# Reading a nanobody interface with a DUF469 protein

The target is a DUF469 domain-containing protein from Pseudomonadota: MTTQRSRRLRKKLRVDEFQEMGFDFSVELKQPLDESQADALVDAFLDEVVIPRGLEFGGWINGGFICKAGRGSATDADREAVADWFKARAEVSDANVSPLVDAWH

The binder is a nanobody with this starting sequence: QLQLQESGPGLVKPSETLSLTCTVSGGRGFSSKYVYGWIRQPPGKGLEWIGHIDVSGNTNYNPSLENRVTISVDTSKNQFSLKLSSVTAADTAVYYCARAFFYVSFIPRGLFGYRGQGTLVTVSS

Computed backbone of the complex, before any changes:
């Protein structure tokens, strides 16, 4: 006897059609930031990218992980927006983003 | 100048409990802004989050491990800890403690960027 996982279980586990995609990012700073400067950079990132795009963020100023707030996936457009935003910052010497990857597994 | 330092035995026998401590020093120390977590990397594999705790003691564990995991915090000692019970060879890995900020909700991979140097724990008889 074979059975598939129920839709409810697949949704709870974020697998199959309920897989949620996100991406890693990394940031190289031109020089170390103090706590006030780091807070300001992260606040600007939240205000100008994460919040307007309906995203979630975990990590810190050296990089982290981005996924969509709530259900669903981040997109390649989100990847480009994050990379471009950091590269435009005066504090940043380089920024990179990963391909989309599973946020949960 | 914040630093995370793992400590604990590097060798654990099968069926016993793996026990590690992370000491948080420098910077602002513990803060309600962050969560504090454990991740591991088995040989030849990617990073896997184990769980995390906030300064109030609230925990969240990887469902695949939750029956065997206990994470605790002692803010007076600037330490948080991991206990993983009933270990097998599959639990051999480099273990890292980590800290992260989260906007909205916890994202397991958000713990991977800011972590200690790691400590190898080998499960062997």
């Amino acid at each position: 006897m074979t059975t598939q996982r129920s839709r409810r279980l697949r949704k709870k586990l974020r697998v199959d059609e309920f897989q949620e995609m996100g991406f890693d990012f990394s940031v190289e700073l031109k020089q170390p930031l103090d706590e006030s400067q780091a807070d300001a950079l992260v606040d600007a990132f939240l205000d100008e990218v994460v919040i307007p795009r309906g995203l979630e963020f975990g990590g810190w100023i050296n990089g982290g992980f981005i996924c969509k707030a709530g259900r669903g996936s981040a997109t390649d457009a989100d990847r480009e927006a994050v990379a471009d935003w950091f590269k435009a910052r005066a504090e940043v010497s380089d920024a990179n983003v990963s391909p989309l990857v599973d946020a949960w597994h | 100048q914040l630093q995370l330092q793992e400590s604990g035995p590097g060798l654990v026998k099968p069926s016993e409990t793996l026990s590690l401590t992370c000491t948080v020093s420098g910077g602002r120390g513990f803060s309600s802004k962050y969560v504090y977590g454990w991740i591991r990397q088995p040989p030849g594999k990617g990073l896997e989050w184990i769980g995390h705790i906030d300064v109030s003691g609230n925990t969240n564990y990887n469902p695949s491990l939750e029956n065997r995991v206990t994470i605790s915090v002692d803010t007076s000692k600037n330490q948080f800890s991991l206990k993983l019970s009933s270990v097998t060879a599959a639990d051999t890995a480099v273990y890292y403690c980590a800290r992260a900020f989260f906007y909205v909700s916890f994202i397991p991979r958000g713990l991977f960027g800011y972590r200690g140097q790691g400590t190898l724990v080998t499960v062997s008889s």

The site on the target includes a helical stretch bearing acidic E35 and D39 and hydrophobic L46, V50 and I51. Beside it, a strand runs through E56, F57 and G58 into a loop holding G59 and W60, with D24 and F65 on nearby strands. The nanobody meets this surface with its CDR1 and CDR3 loops.

Residues are numbered sequentially along each chain, not by an antibody scheme. All structures and binding effects here are model predictions, and experiments might show something different.

## CDR1 and the far end of CDR3

What happens when the binder changes R to S at position 28 and G to T at position 113?

Predicted affinity rises, and both substitutions are carried forward. In CDR1, serine trades salt bridges with target E35 and D39 for a hydrogen bond to E35. In CDR3, threonine rests against target G63, where glycine only grazed N62. This mutant alone cannot separate the two effects.

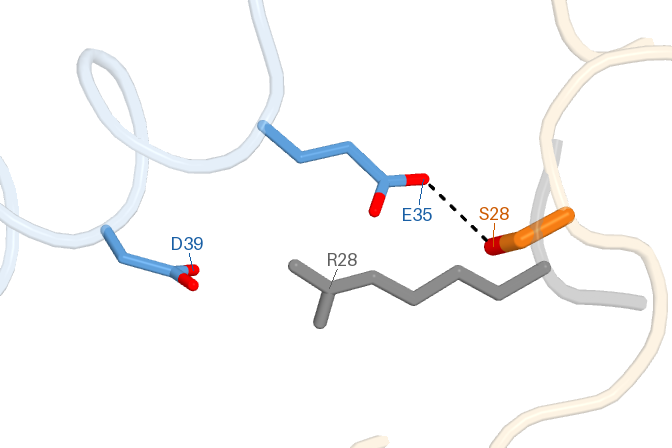
R to S at position 28 is shown near target E35 and D39, with the old side chain gray, the new one orange and target residues blue. The close-ups each come from a single predicted structure, whose polar contacts are dashed; a bond that most other predictions lack is treated as absent in the text.

What about Y to D at position 34 with R to M at position 109?

Predicted affinity falls sharply against the best design so far, and the mutant cannot be placed reliably on the target. Binder Y34 lay against target W60, while R109 paired with target D24 and touched F65 and A103. Losing the ring, the positive charge or both could be responsible.

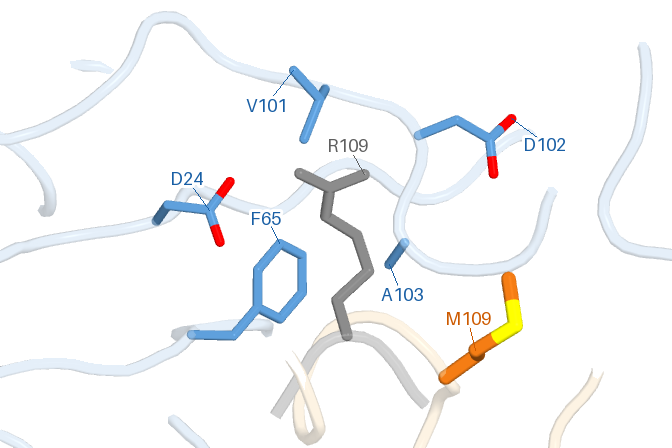
R to M at position 109 is shown with target D24, F65 and A103.

How does the binder fare with R to Q at position 109 and Y to T at position 114?

The pair is predicted to be very damaging, again leaving no trustworthy pose. Glutamine cannot form the salt bridge to target D24. Since binder Y114 only brushed target N62, the lost arginine is the likelier cause, though it is not tested alone.

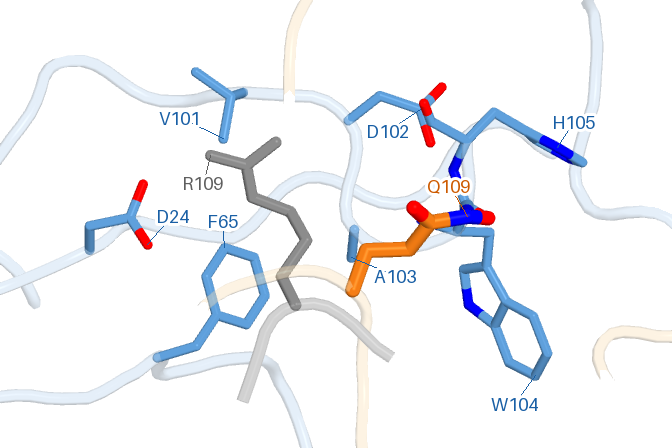
R to Q at position 109 is shown with target D24, F65 and A103.

## CDR3 along the target strand

What does A to Y at position 100 do?

Predicted affinity falls steeply, and the binding geometry becomes uncertain. The alanine sat just within reach of target G59, so there is probably too little room for a ring.

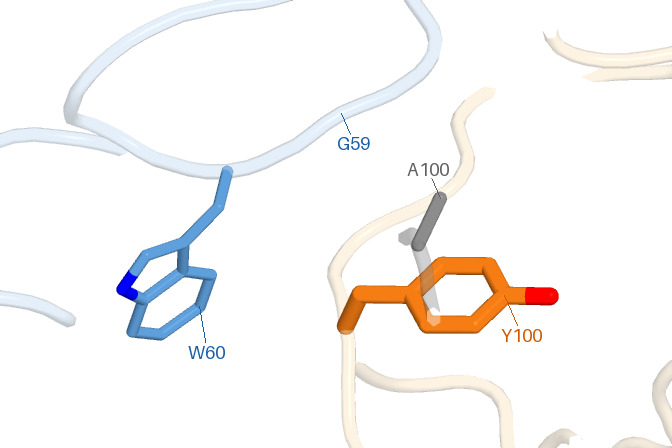
A to Y at position 100 is shown beside target G59 and W60.

What follows from F to T at position 101 with I to R at position 107?

Together they are predicted to be severely damaging, with no dependable model of the complex. Binder F101 nestled among target L46, F57 and W60, and I107 covered target E56, F57, F65 and C67. Both substitutions put polar groups into largely hydrophobic contacts, and either might contribute.

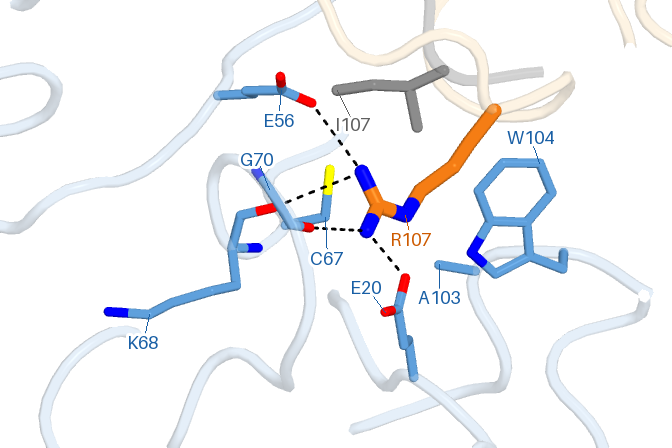
I to R at position 107 is shown near target E56, C67 and A103.

And F to Y at position 101 with V to R at position 104?

This pair is predicted to be advantageous and joins the best design so far. Tyrosine preserves the packing against target L46, F57 and W60 and the backbone hydrogen bond to G59. Arginine lies against target E56, as valine did. Its charge may suit that acidic neighbor, but the unchanged contacts do not explain the gain.

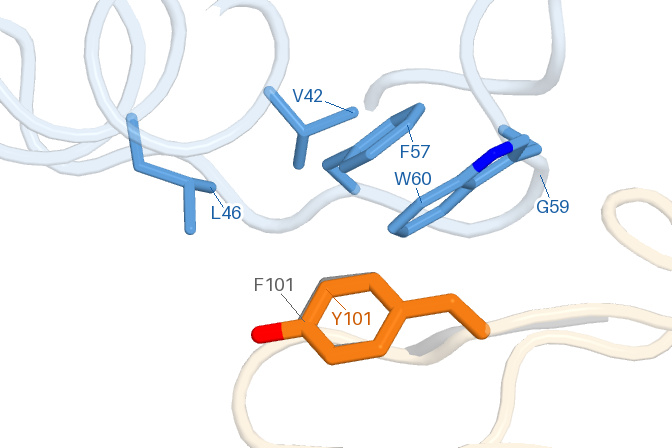
F to Y at position 101 is shown among target L46, F57, G59 and W60.

## Around target W60 and the adjoining helix

What is the effect of Y to L at position 34?

Predicted affinity falls. Leucine still reaches target W60, and binder A100 settles against target G59, but binder K33 loses its contact with W60. A flat ring may organize this corner better than a branched side chain.

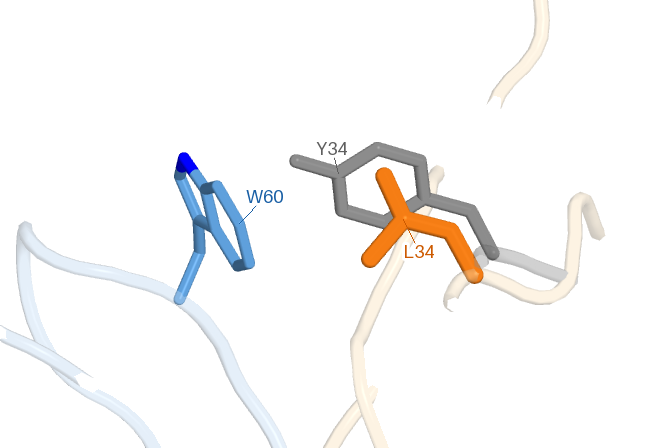
Y to L at position 34 is shown beside target W60.

How does G to V at position 110 turn out?

It is predicted to be highly damaging. The glycine skimmed target G58, G59 and F65, whereas valine presses on G58. That added contact may crowd a close fit, or the loop may need glycine's backbone freedom.

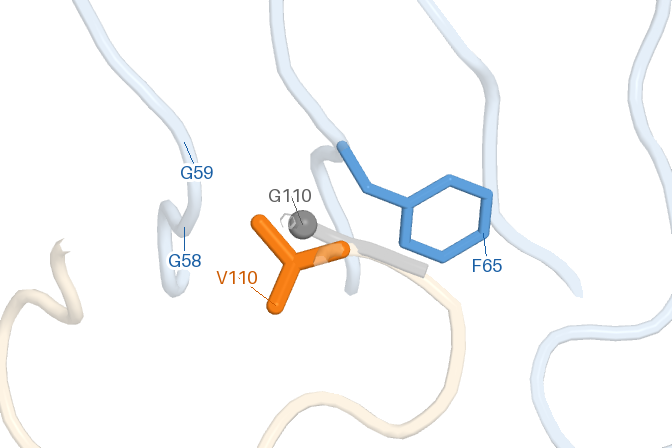
G to V at position 110 is shown with target G58, G59 and F65.

What changes with Y to I at position 103?

Predicted affinity falls a long way. Isoleucine keeps the backbone hydrogen bond to target F57 and the contact with L46, but no longer reaches V50 or I51. Target E56 gains a salt bridge with binder R104 and loses its hydrogen bond with binder S105. Tyrosine's reach across the helix appears to matter more than the new charge pair.

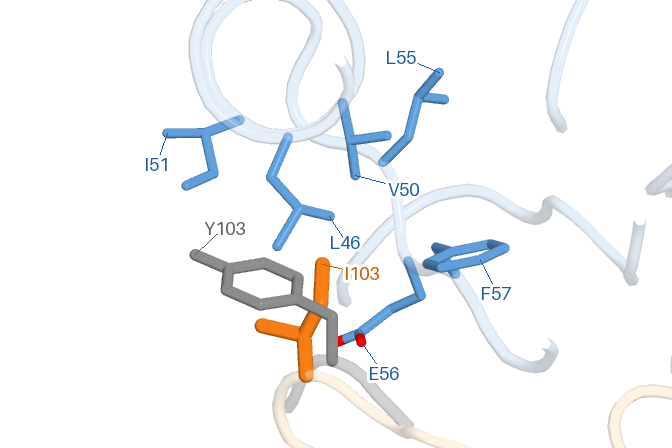
Y to I at position 103 is shown with target L46, V50, I51 and F57.

What comes of Y to S at position 101 with G to I at position 110?

The combination is predicted to be very damaging, and no reliable pose emerges. It removes the ring between target L46, F57 and W60 and adds bulk where valine already fared badly, so both substitutions are plausible causes.

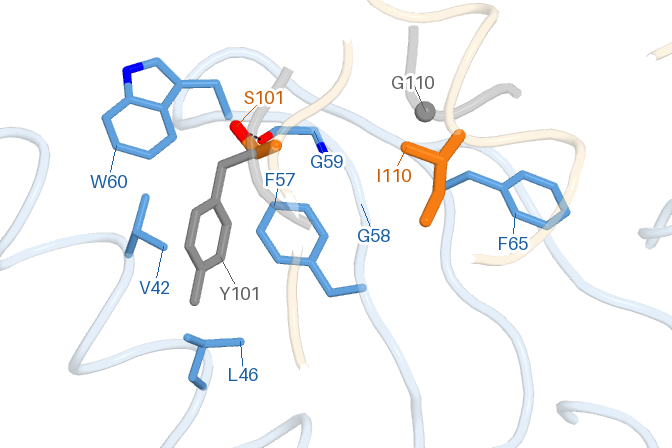
Y to S at position 101 and G to I at position 110 are shown with target L46, F57, G58, W60 and F65.

What about Y to F at position 34?

Predicted affinity rises, and phenylalanine is kept. It lies against target W60 just as tyrosine did. Taken with the leucine mutant, this suggests that the ring is the useful part, although the contacts do not reveal why dropping the hydroxyl helps.

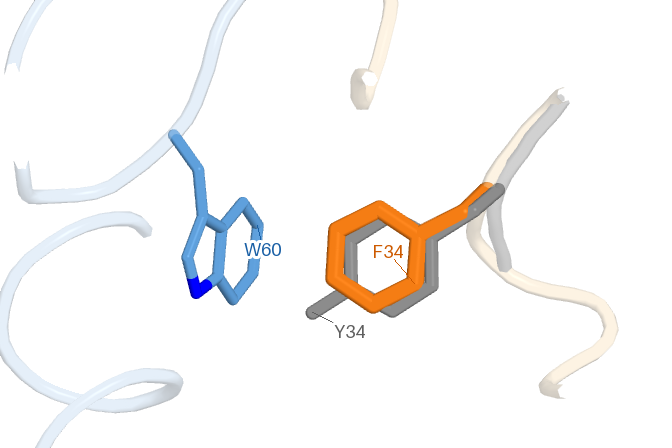
Y to F at position 34 is shown beside target W60.

How does K to Y at position 33 compare?

It is predicted to be damaging. Tyrosine maintains contact with target W60 but gives up the salt bridge to D39. Lysine probably suits this spot because its hydrocarbon stem can meet the tryptophan while its charged tip meets the acid.

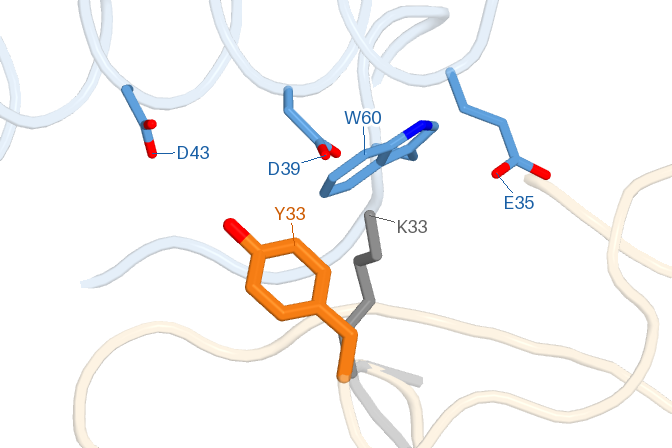
K to Y at position 33 is shown near target D39 and W60.

What does Y to T at position 101 do by itself?

Predicted affinity falls sharply. The backbone hydrogen bond to target G59 and the contact with W60 survive, but the short side chain misses L46 and F57. Filling that hydrophobic space seems central to the interface.

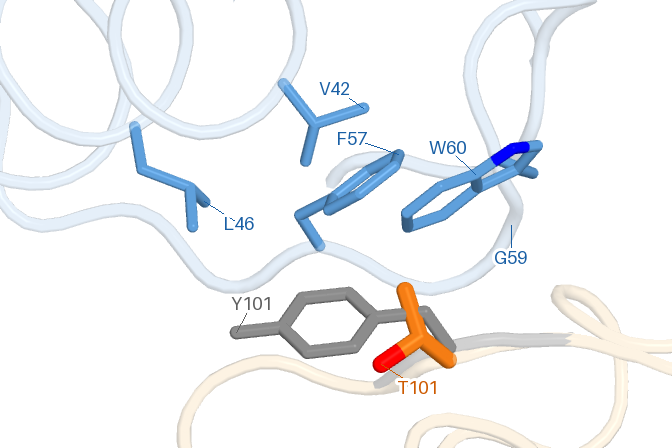
Y to T at position 101 is shown among target L46, F57, G59 and W60.

What happens with S to R at position 28, restoring the starting residue?

Predicted affinity is essentially unchanged, so serine stays. Arginine regains salt bridges to target E35 and D39 and makes hydrogen bonds with E35, perhaps offset by the cost of shedding water and fixing a flexible side chain. This suggests that the earlier gain came mainly from binder T113.

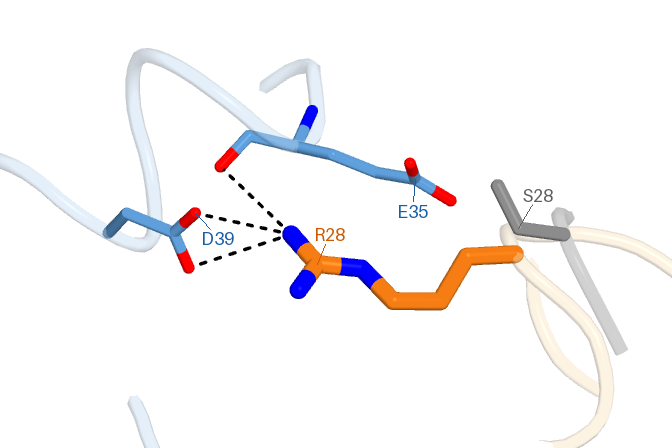
S to R at position 28 is shown with target E35 and D39.

## CDR3 between target G58 and F65

What results from F to M at position 102 with G to N at position 110?

The pair is predicted to be strongly damaging. Methionine loses the ring's contact with target G58 and only grazes F57, while asparagine moves against G58. Binder I107 leaves target E56 and F57, although binder Y101 gains target V42. The loop seems to shift, and either substitution could be the cause.

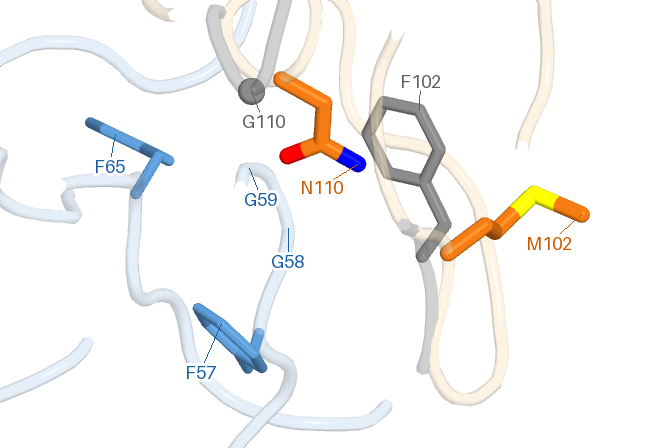
F to M at position 102 and G to N at position 110 are shown with target F57, G58, G59 and F65.

And T to V at position 113 with Y to M at position 114?

These are predicted to be tolerated, but bring no clear gain and are not kept. Valine touches target G63 and G64 where threonine touched N62 and G63, and methionine largely lets go of N62. This edge appears permissive.

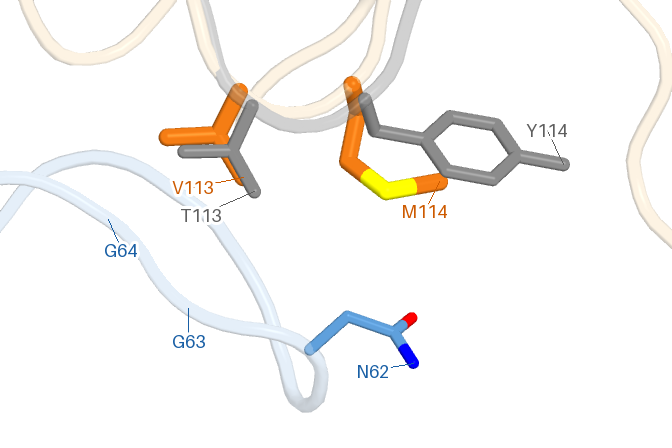
T to V at position 113 and Y to M at position 114 are shown with target N62, G63 and G64.

What follows from Y to G at position 103 with I to H at position 107?

Predicted affinity falls steeply. Glycine holds no lasting contact, losing both the packing on target L46, V50 and I51 and the backbone hydrogen bond to F57. Histidine retains target F65 and C67 but exchanges E56 and F57 for W104.

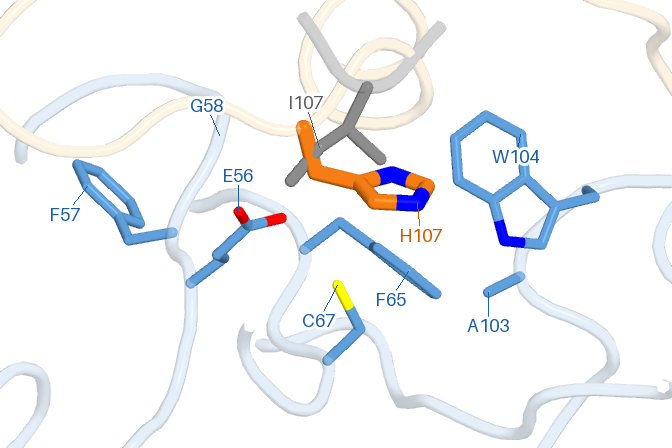
I to H at position 107 is shown with target E56, F57, F65, C67 and W104.

How does I to H at position 107 fare alone?

It is predicted to be advantageous and is carried forward, which points to the glycine at position 103 as the previous mutant's problem. Histidine gives up target E56, F57 and C67, stays on F65, and both touches target A103 and hydrogen bonds to its backbone. That bond, which isoleucine's side chain cannot make, may explain the gain.

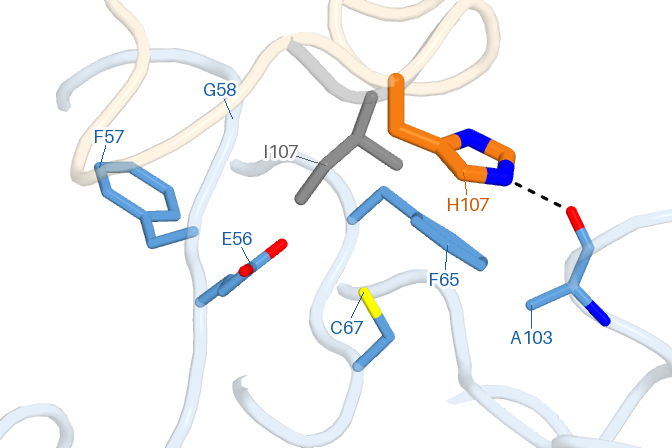
I to H at position 107 is shown with target E56, F57, F65, C67 and A103.

What does Y to R at position 114 do?

Predicted affinity holds about steady, and tyrosine stays. Arginine finds no stable partner in place of target N62, while binder A100 and T113 slip away from target G59 and N62, respectively. These contacts seem to contribute little.

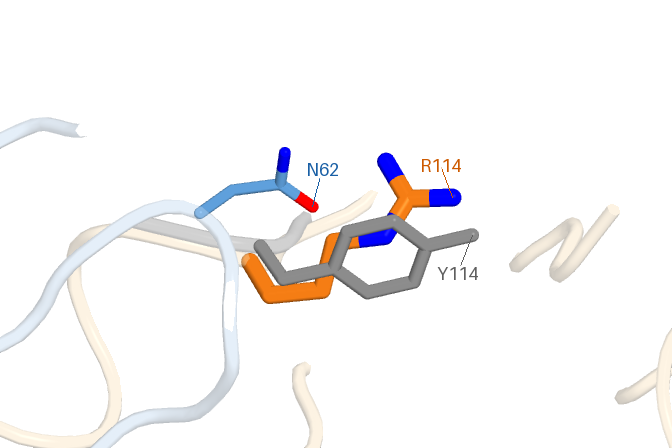
Y to R at position 114 is shown near target N62.

## The interface as a whole

The best design overall has this sequence: QLQLQESGPGLVKPSETLSLTCTVSGGSGFSSKFVYGWIRQPPGKGLEWIGHIDVSGNTNYNPSLENRVTISVDTSKNQFSLKLSSVTAADTAVYYCARAYFYRSFHPRGLFTYRGQGTLVTVSS

It differs from the start by carrying S28, F34, Y101, R104, H107 and T113, and its predicted affinity is far higher, with a confidently modelled interface.

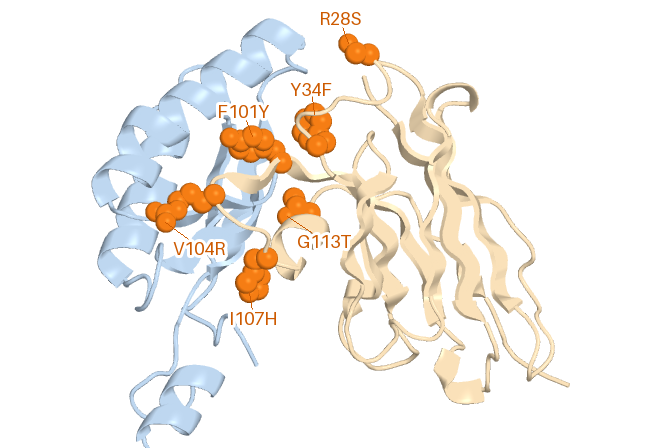
The whole final complex is shown with the target pale blue, the binder pale orange and side chains that differ from the start as orange spheres.

What does this target want from a binder?

The predictions favor aromatic residues at binder positions 101 and 103, whose backbones pair with target G59 and F57 while their rings cover the hydrophobic patch around L46. They also favor phenylalanine at position 34 against target W60, lysine at 33 beside target D39, and histidine at 107 reaching target A103. Binder R109, paired with target D24, and binder F102, over target G58, look worth keeping, though neither is changed alone.

Binder positions 28 and 114 allow more variety, and 113 accepts threonine or valine. The predictions argue against shrinking the rings at 101 and 103, removing the charge at 33, or adding bulk at binder A100 and G110, where small residues appear to let CDR3 lie close to the target's glycines.